Biochemist: The target is 50S ribosomal protein L17 from Bacteria candidate phyla, possibly just one domain of it: MRHRKNTKKFKRTEEDRKRLWTDLSRGLINSPEGRIETFTTRAKWFRPKFERLVTLVKKAGDDQVLAYRRLRKYLPEKESRIMIEKIVPKFNKREGGYTKQFHIKYDFDTQDKSIVLLTD

The starting design, a 64-residue minibinder, is: SPEDQARANSAIRRLRARLESGDLDDDEIEELLDEIMMAGMHSDVDESAEIQRIIAAGLAALKQ

Backbone model:
């Protein structure tokens, strides 16, 4: 099957951005310290959408099938299960603010980087 | 992109209309939230404070 360049260009841009978001999410979810490092602009774009997923899992309550179904739209199977079983339960009593962002200052470089971490 | 912004704006208008009607269908609200989420993942869609409030209201409207 041939892919048309113009159509594929728009789809590829969408796929590239979604893949970036998915990769950042997988990094955060799989992090033993619950943290990732990325460019500050990526962190600002990433965090609200990740936090919305946490809310969607919480709104599913005890219905783990619904929670899983909601997450699988955005995350692979492994990371979806980790979200339900390990990450979101830590936020049982918290209403919002599931991540924090801290700018990183490197002496040798003016790179605009941030750490994103899961809130306790 | 202007196309992603237009898609997000359309979904946000429809979400607001559903919230204002008071006839809330969880599946429809979730679908609209998904459309907004996906548009934002594909581009730097502008989310003003008003848009953020509409999204939060949609999330809150989902039944537990």
């Amino acid at each position: 099957m041939r892919h048309r360049k113009n159509t594929k260009k728009f789809k590829r841009t969408e796929e590239d951005r979604k893949r970036l978001w998915t990769d950042l999410s997988r990094g955060l979810i799989n992090s033993p310290e619950g943290r990732i490092e990325t460019f500050t602009t990526r962190a600002k774009w990433f965090r609200p959408k990740f936090e919305r997923l946490v809310t969607l899992v919480k709104k599913a309550g005890d219905d783990q099938v619904l929670a899983y179904r909601r997450l699988r739209k955005y995350l692979p199977e492994k990371e979806s299960r980790i979200m339900i079983e390990k990450i979101v339960p830590k936020f049982n009593k918290r209403e919002g603010g599931y991540t924090k962002q801290f700018h990183i200052k490197y002496d040798f470089d003016t790179q605009d980087k941030s750490i994103v971490l899961l809130t306790d | 992109s202007p196309e992603d912004q237009a898609r997000a704006n359309s979904a946000i208008r429809r979400l607001r209309a559903r919230l204002e009607s008071g006839d809330l269908d969880d599946d429809e609200i979730e679908e609209l939230l998904d459309e907004i989420m996906m548009a934002g993942m594909h581009s730097d869609v502008d989310e003003s404070a008003e848009i953020q409030r509409i999204i939060a209201a949609g999330l809150a409207a989902l039944k537990q």

Where do they meet?

Structural biologist: On a helical, largely basic surface of the target. Arg17, Lys18, Lys49, Arg52, Lys59, Arg70 and Lys73 supply positive charge, while Trp21, Trp45, Leu53, Leu56 and Tyr74 offer hydrophobic packing. The binder engages it mainly through its second and third helices and adjoining loops. All structures and binding effects here are model predictions, not experimental findings.

Biochemist: In the first trial, how does predicted binding shift, if at all, when the binder's Met37 becomes Ala?

Structural biologist: It shifts sharply downward. Met37, in the second helix, rests against the target's Lys49, Arg52, Leu53 and Tyr74. The alanine variant cannot be placed reliably, so its contacts are unknown, but a methyl group is probably too short to cover that surface.

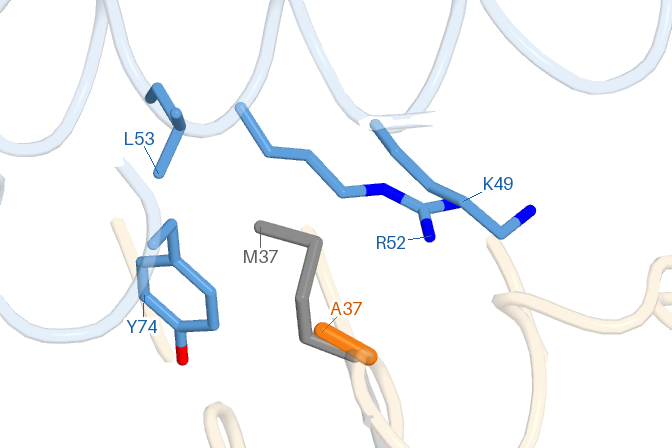
Met37 to Ala, overlaid on the earlier pose, with the old side chain gray, the new one orange, and target Lys49, Arg52, Leu53 and Tyr74 blue. These views use one predicted model apiece and draw its polar contacts as dashes; the text counts only contacts that most of the models share.

Biochemist: Does Gly40 to Ser cost us anything in predicted binding?

Structural biologist: No, it brings a gain, and this becomes the working design. Gly40, in the second helix, makes a backbone hydrogen bond to the target's Trp45, whereas serine hydrogen-bonds to the target's Lys49. A small hydroxyl suits a lysine neighbour, which may outweigh the packing lost between binder Met37 and target Leu53, and between binder Met38 and target Lys18.

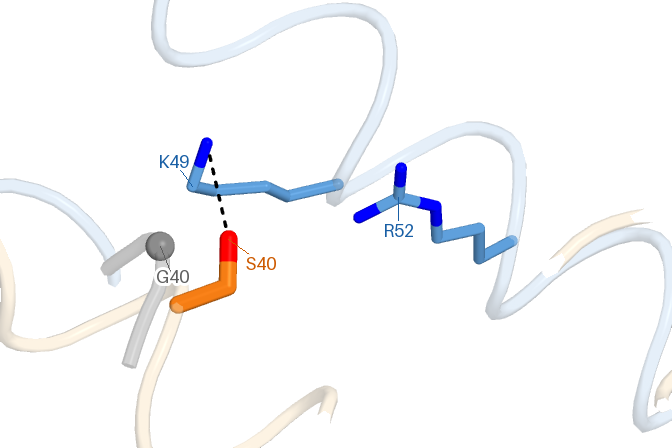
Gly40 to Ser, with target Lys49 and Arg52.

Biochemist: Is the Ser1 to Tyr variant expected to outperform the working design?

Structural biologist: No, it underperforms. At the binder's N-terminus, Ser1 has a backbone hydrogen bond to the target's Glu14, while tyrosine only grazes the target's Thr13 and Arg17. Binder Met37 picks up target Lys49, but binder Asp44 loses target Arg17. The ring seems to offer little in return for the missing bond.

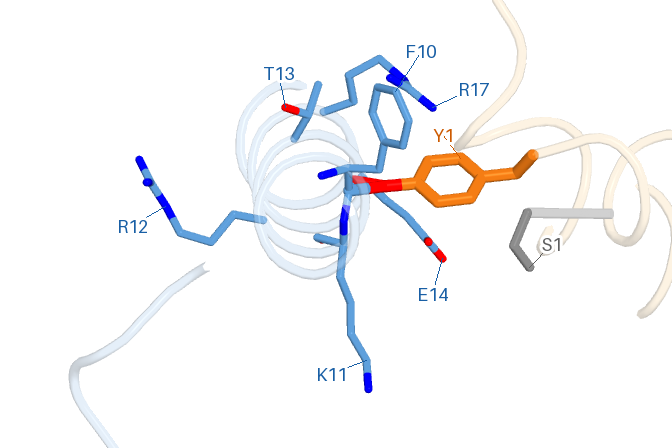
Ser1 to Tyr, with target Thr13, Glu14, Arg17 and their neighbours.

Biochemist: Which way, if any, does Met37 to Ile move modelled binding?

Structural biologist: A long way down. In the working design Met37 lies against the target's Arg52, and isoleucine meets the target's Tyr74 instead. Taken with the alanine result, this suggests that the position needs methionine's reach and flexibility as well as its hydrophobicity.

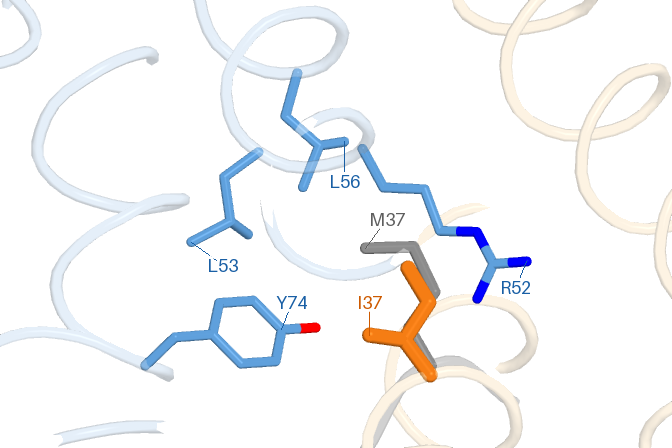
Met37 to Ile, with target Arg52, Leu53, Leu56 and Tyr74.

Biochemist: Is there a predicted cost to Glu47 to Lys?

Structural biologist: Yes, a large one. Glu47, in the loop between the binder's second and third helices, forms a salt bridge with the target's Arg52. With lysine, no dependable arrangement of the complex emerges. Reversing the charge presumably turns attraction into repulsion.

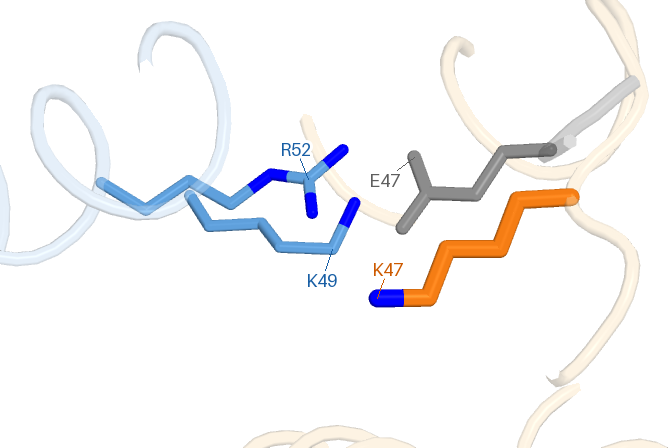
Glu47 to Lys, overlaid on the earlier pose, with target Lys49 and Arg52.

Biochemist: Does Leu59 to Phe beat the working design in the predictions?

Structural biologist: No, it falls far behind. Leu59, in the binder's third helix, nestles against the target's Arg52, Thr55 and Leu56. The variant's position on the target is uncertain, though a broad, rigid ring may fit poorly where leucine sits.

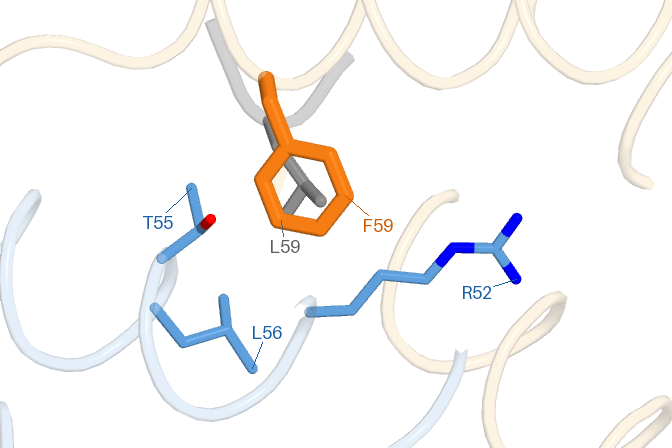
Leu59 to Phe, with target Arg52, Thr55 and Leu56.

Biochemist: Can you tell me how computed binding shifts with His42 to Tyr?

Structural biologist: It shifts upward, and Tyr42 joins Ser40 in the working design. At the end of the second helix, histidine leans on the target's Lys18. Tyrosine keeps that contact, reaches the target's Glu14 and makes a backbone hydrogen bond to its Arg17. The larger ring plausibly covers more of this patch, although binder Gln64 loses touch with target Gly61.

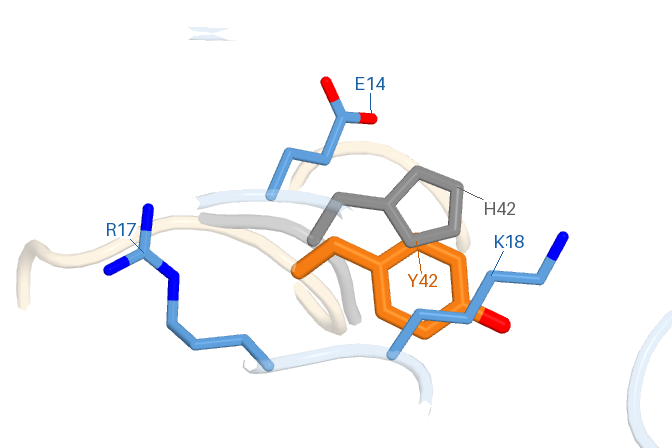
His42 to Tyr, with target Glu14, Arg17 and Lys18.

Biochemist: Do we give up any predicted binding with Met41 to Ile?

Structural biologist: No, we gain, and the mutation is carried forward. Met41, in the second helix, contacts the target's Trp21, Lys49 and Tyr74. Isoleucine retains these and adds the target's Trp45, plus a backbone hydrogen bond to its Arg17. Binder Tyr42 trades its own bond to Arg17 for packing against Trp21, and binder Met37 gains Tyr74. A compact, branched side chain appears to sit well among these aromatic rings, even though the same substitution fares badly at position 37.

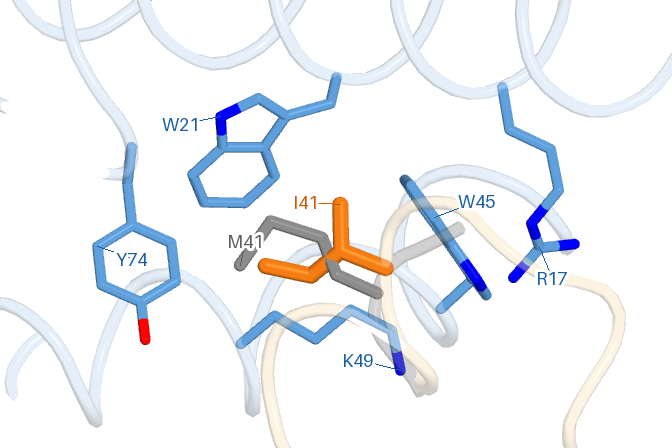
Met41 to Ile, with target Arg17, Trp21, Trp45, Lys49 and Tyr74.

Biochemist: With Tyr42 and Ile41 in the binder, is Leu59 to Phe predicted to outperform the working design?

Structural biologist: No, it again does far worse. This time the ring can be placed, and it meets the same target residues as leucine: Arg52, Thr55 and Leu56. Binder Met37 gains target Lys49, but binder Glu47 loses its salt bridge to that lysine, and binder Tyr42 leaves target Trp21. Accommodating the ring may disturb the fit elsewhere.

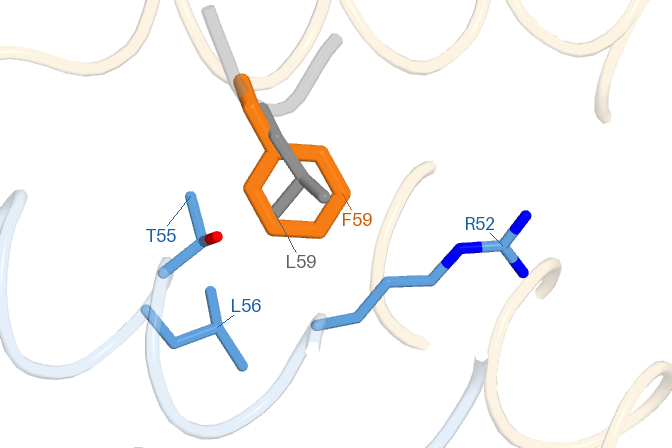
Leu59 to Phe, beside target Arg52, Thr55 and Leu56.

Biochemist: What happens to expected binding with Ser40 to Glu?

Structural biologist: It drops steeply. Ser40 now hydrogen-bonds to the target's Lys49 and has a backbone bond to its Arg17. Glutamate sounds attractive near those positive charges, yet the variant has no trustworthy placement. Since glycine and serine are both accommodated, limited room is a reasonable guess.

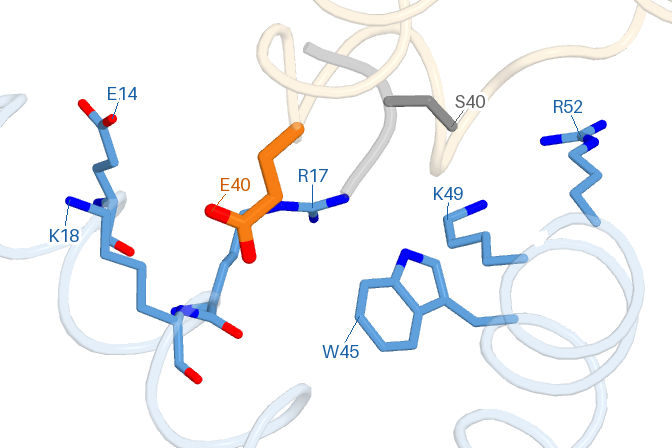
Ser40 to Glu, overlaid on the earlier pose, with target residues including Arg17, Trp45 and Lys49.

Biochemist: Does Glu47 to Tyr cost any modelled binding?

Structural biologist: Yes, a great deal. Glu47 bridges to both Lys49 and Arg52 of the target, and with tyrosine the binding mode is unresolved. A neutral ring and a positive side chain both fare badly here, which points to the negative charge as the useful feature.

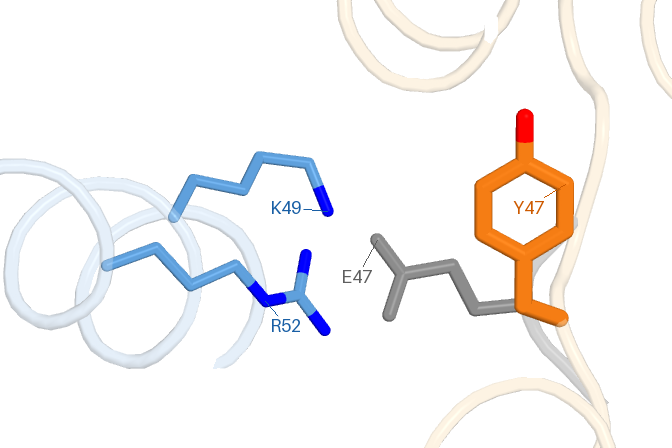
Glu47 to Tyr, overlaid on the earlier pose, with target Lys49 and Arg52.

Biochemist: Is Ala60 to Gln expected to bind better than the working design?

Structural biologist: No, they perform about alike, so alanine stays. Either residue, at the end of the binder's third helix, makes a backbone hydrogen bond to the target's Lys59. That bond needs no particular side chain, which probably explains the tie.

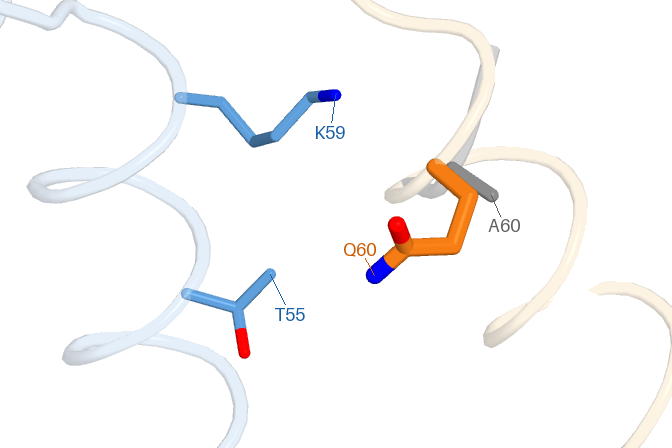
Ala60 to Gln, with target Thr55 and Lys59.

Biochemist: How does predicted binding respond to Leu62 to Asp?

Structural biologist: It falls sharply. Leu62, in the binder's C-terminal tail, lies along the target's Lys59 and also makes a backbone hydrogen bond to it. The aspartate variant cannot be positioned with confidence. Lysine has a long hydrocarbon stem, and covering it may matter more here than pairing with its charge.

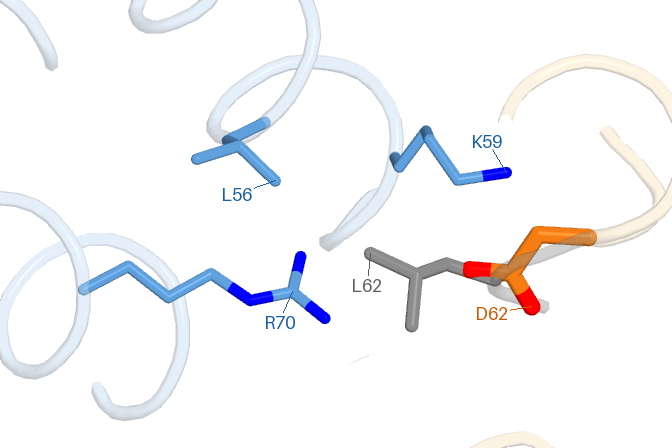
Leu62 to Asp, with target Leu56, Lys59 and Arg70.

Biochemist: Does Ala60 to Tyr carry a predicted penalty?

Structural biologist: No, modelled binding roughly holds, and the working design is unchanged. The backbone bond to the target's Lys59 persists, and a new contact between binder Pro2 and target Phe10 makes no evident difference. Even a large ring seems to be tolerated here.

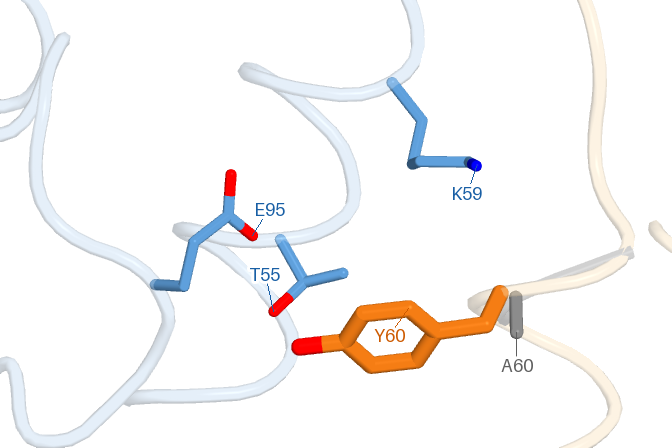
Ala60 to Tyr, with target Thr55, Lys59 and Glu95.

Biochemist: Does Leu62 to Ile outdo the working design in computed binding?

Structural biologist: No, it underperforms by a wide margin. Isoleucine keeps both the packing and the backbone hydrogen bond with the target's Lys59, so the contacts do not explain the loss.

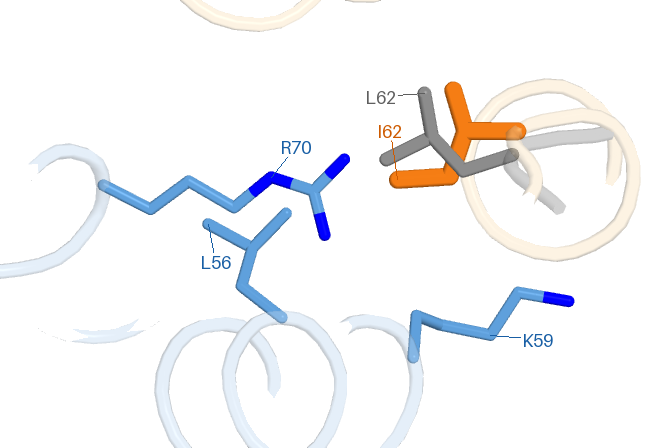
Leu62 to Ile, with target Leu56, Lys59 and Arg70.

Biochemist: And how does Leu62 to Trp shift the prediction?

Structural biologist: Strongly downward. Where leucine has a defined seat on the target's Lys59, tryptophan leaves the whole placement in doubt. With an acid, an isomer and a large aromatic all disfavored, leucine's particular shape may be what counts.

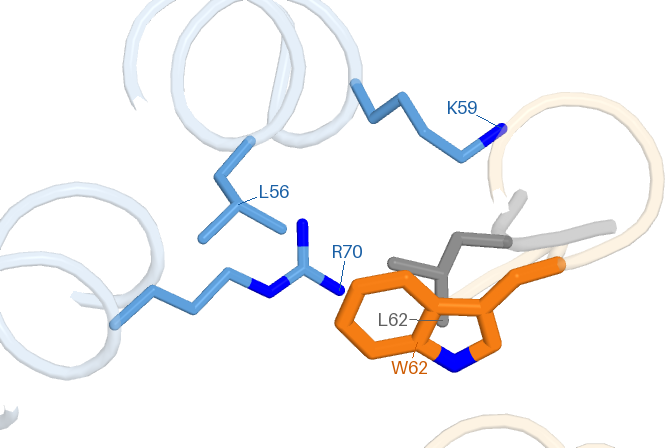
Leu62 to Trp, with target Leu56, Lys59 and Arg70.

Biochemist: Does Met38 to Phe cost us any expected binding?

Structural biologist: Yes, the loss is large. Met38, in the second helix, rests on the target's Lys73 and Tyr74. With phenylalanine the binder shifts, and the ring settles against the target's Lys49, Arg52, Leu53 and Tyr74. Binder Glu30 leaves target Arg70 for salt bridges with target Arg52 and Lys59, binder Asp34 also pairs with Arg52, and binder Ser1 loses target Phe10. The new contacts apparently belong to a poorer overall fit.

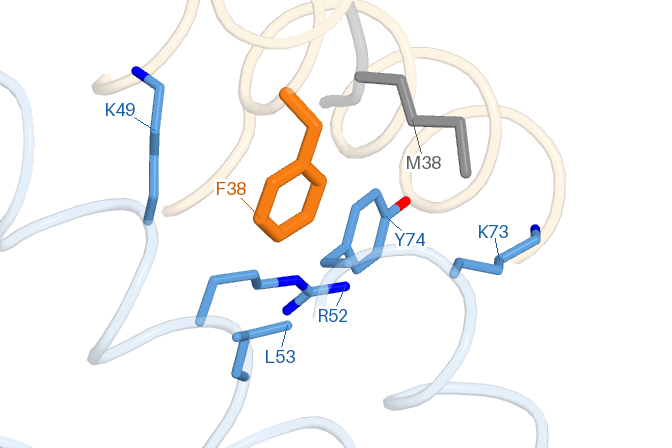
Met38 to Phe, with target Lys49, Arg52, Leu53, Lys73 and Tyr74.

Biochemist: Is the Asp4 to Tyr variant predicted to outperform the working design?

Structural biologist: No, it does worse. Asp4, in the first helix, only brushes the target's Phe10. Tyrosine lies against the target's Glu14, binder Ser1 hydrogen-bonds to that glutamate, and binder Met37 gains target Lys49 and Leu53. However, binder Ser40 and Glu47 lose their polar links to Lys49, and binder Tyr42 loses target Trp21. Those central interactions may be worth more than the additions.

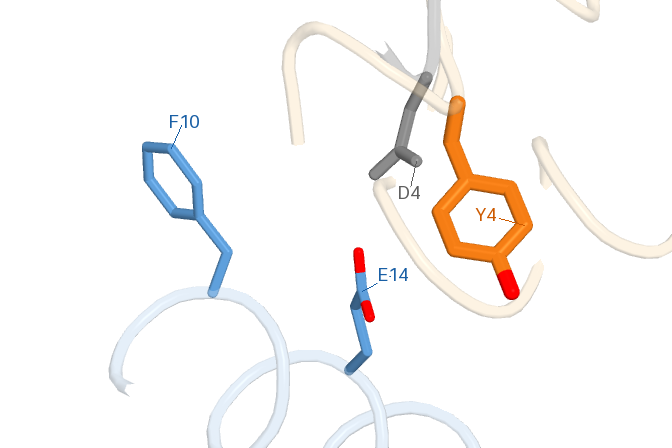
Asp4 to Tyr, with target Phe10 and Glu14.

Biochemist: Which design comes out best overall?

Structural biologist: The one carrying Gly40 to Ser, Met41 to Ile and His42 to Tyr. It is predicted to bind far better than the start, and its interface is modelled with confidence. Its sequence is: SPEDQARANSAIRRLRARLESGDLDDDEIEELLDEIMMASIYSDVDESAEIQRIIAAGLAALKQ

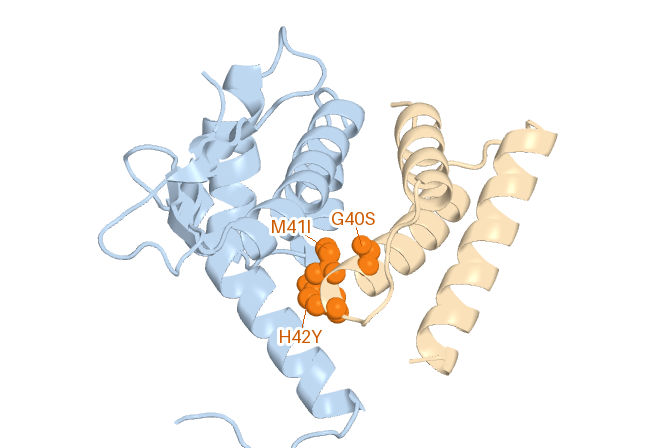
The final complex, with the target pale blue, the binder pale orange, and the side chains of Ser40, Ile41 and Tyr42 as orange spheres.

Biochemist: So what does this target want from a binder?

Structural biologist: The predictions favor closely fitted hydrophobic side chains flanked by acids. At the end of the binder's second helix, they favor a small polar serine at 40 for the target's Lys49, isoleucine at 41 among its Trp21, Trp45 and Tyr74, and tyrosine at 42 against its Lys18 and Trp21. They also favor flexible methionines at binder positions 37 and 38, leucines at 59 and 62, and glutamate at 47 to pair with the target's Lys49 and Arg52. Binder Glu30 and Asp34 add salt bridges around the target's Arg70 and Lys73, though no trial tests them directly. Binder position 60, which bonds through the backbone, tolerates both replacements tried.

The predictions argue against removing the binder's charge at 47, putting glutamate at 40, shortening or branching 37, replacing leucine at 62 even with isoleucine, or adding aromatic bulk at 1, 4, 38 or 59. Basic as this surface is, an acid appears to help only where its position and shape also fit.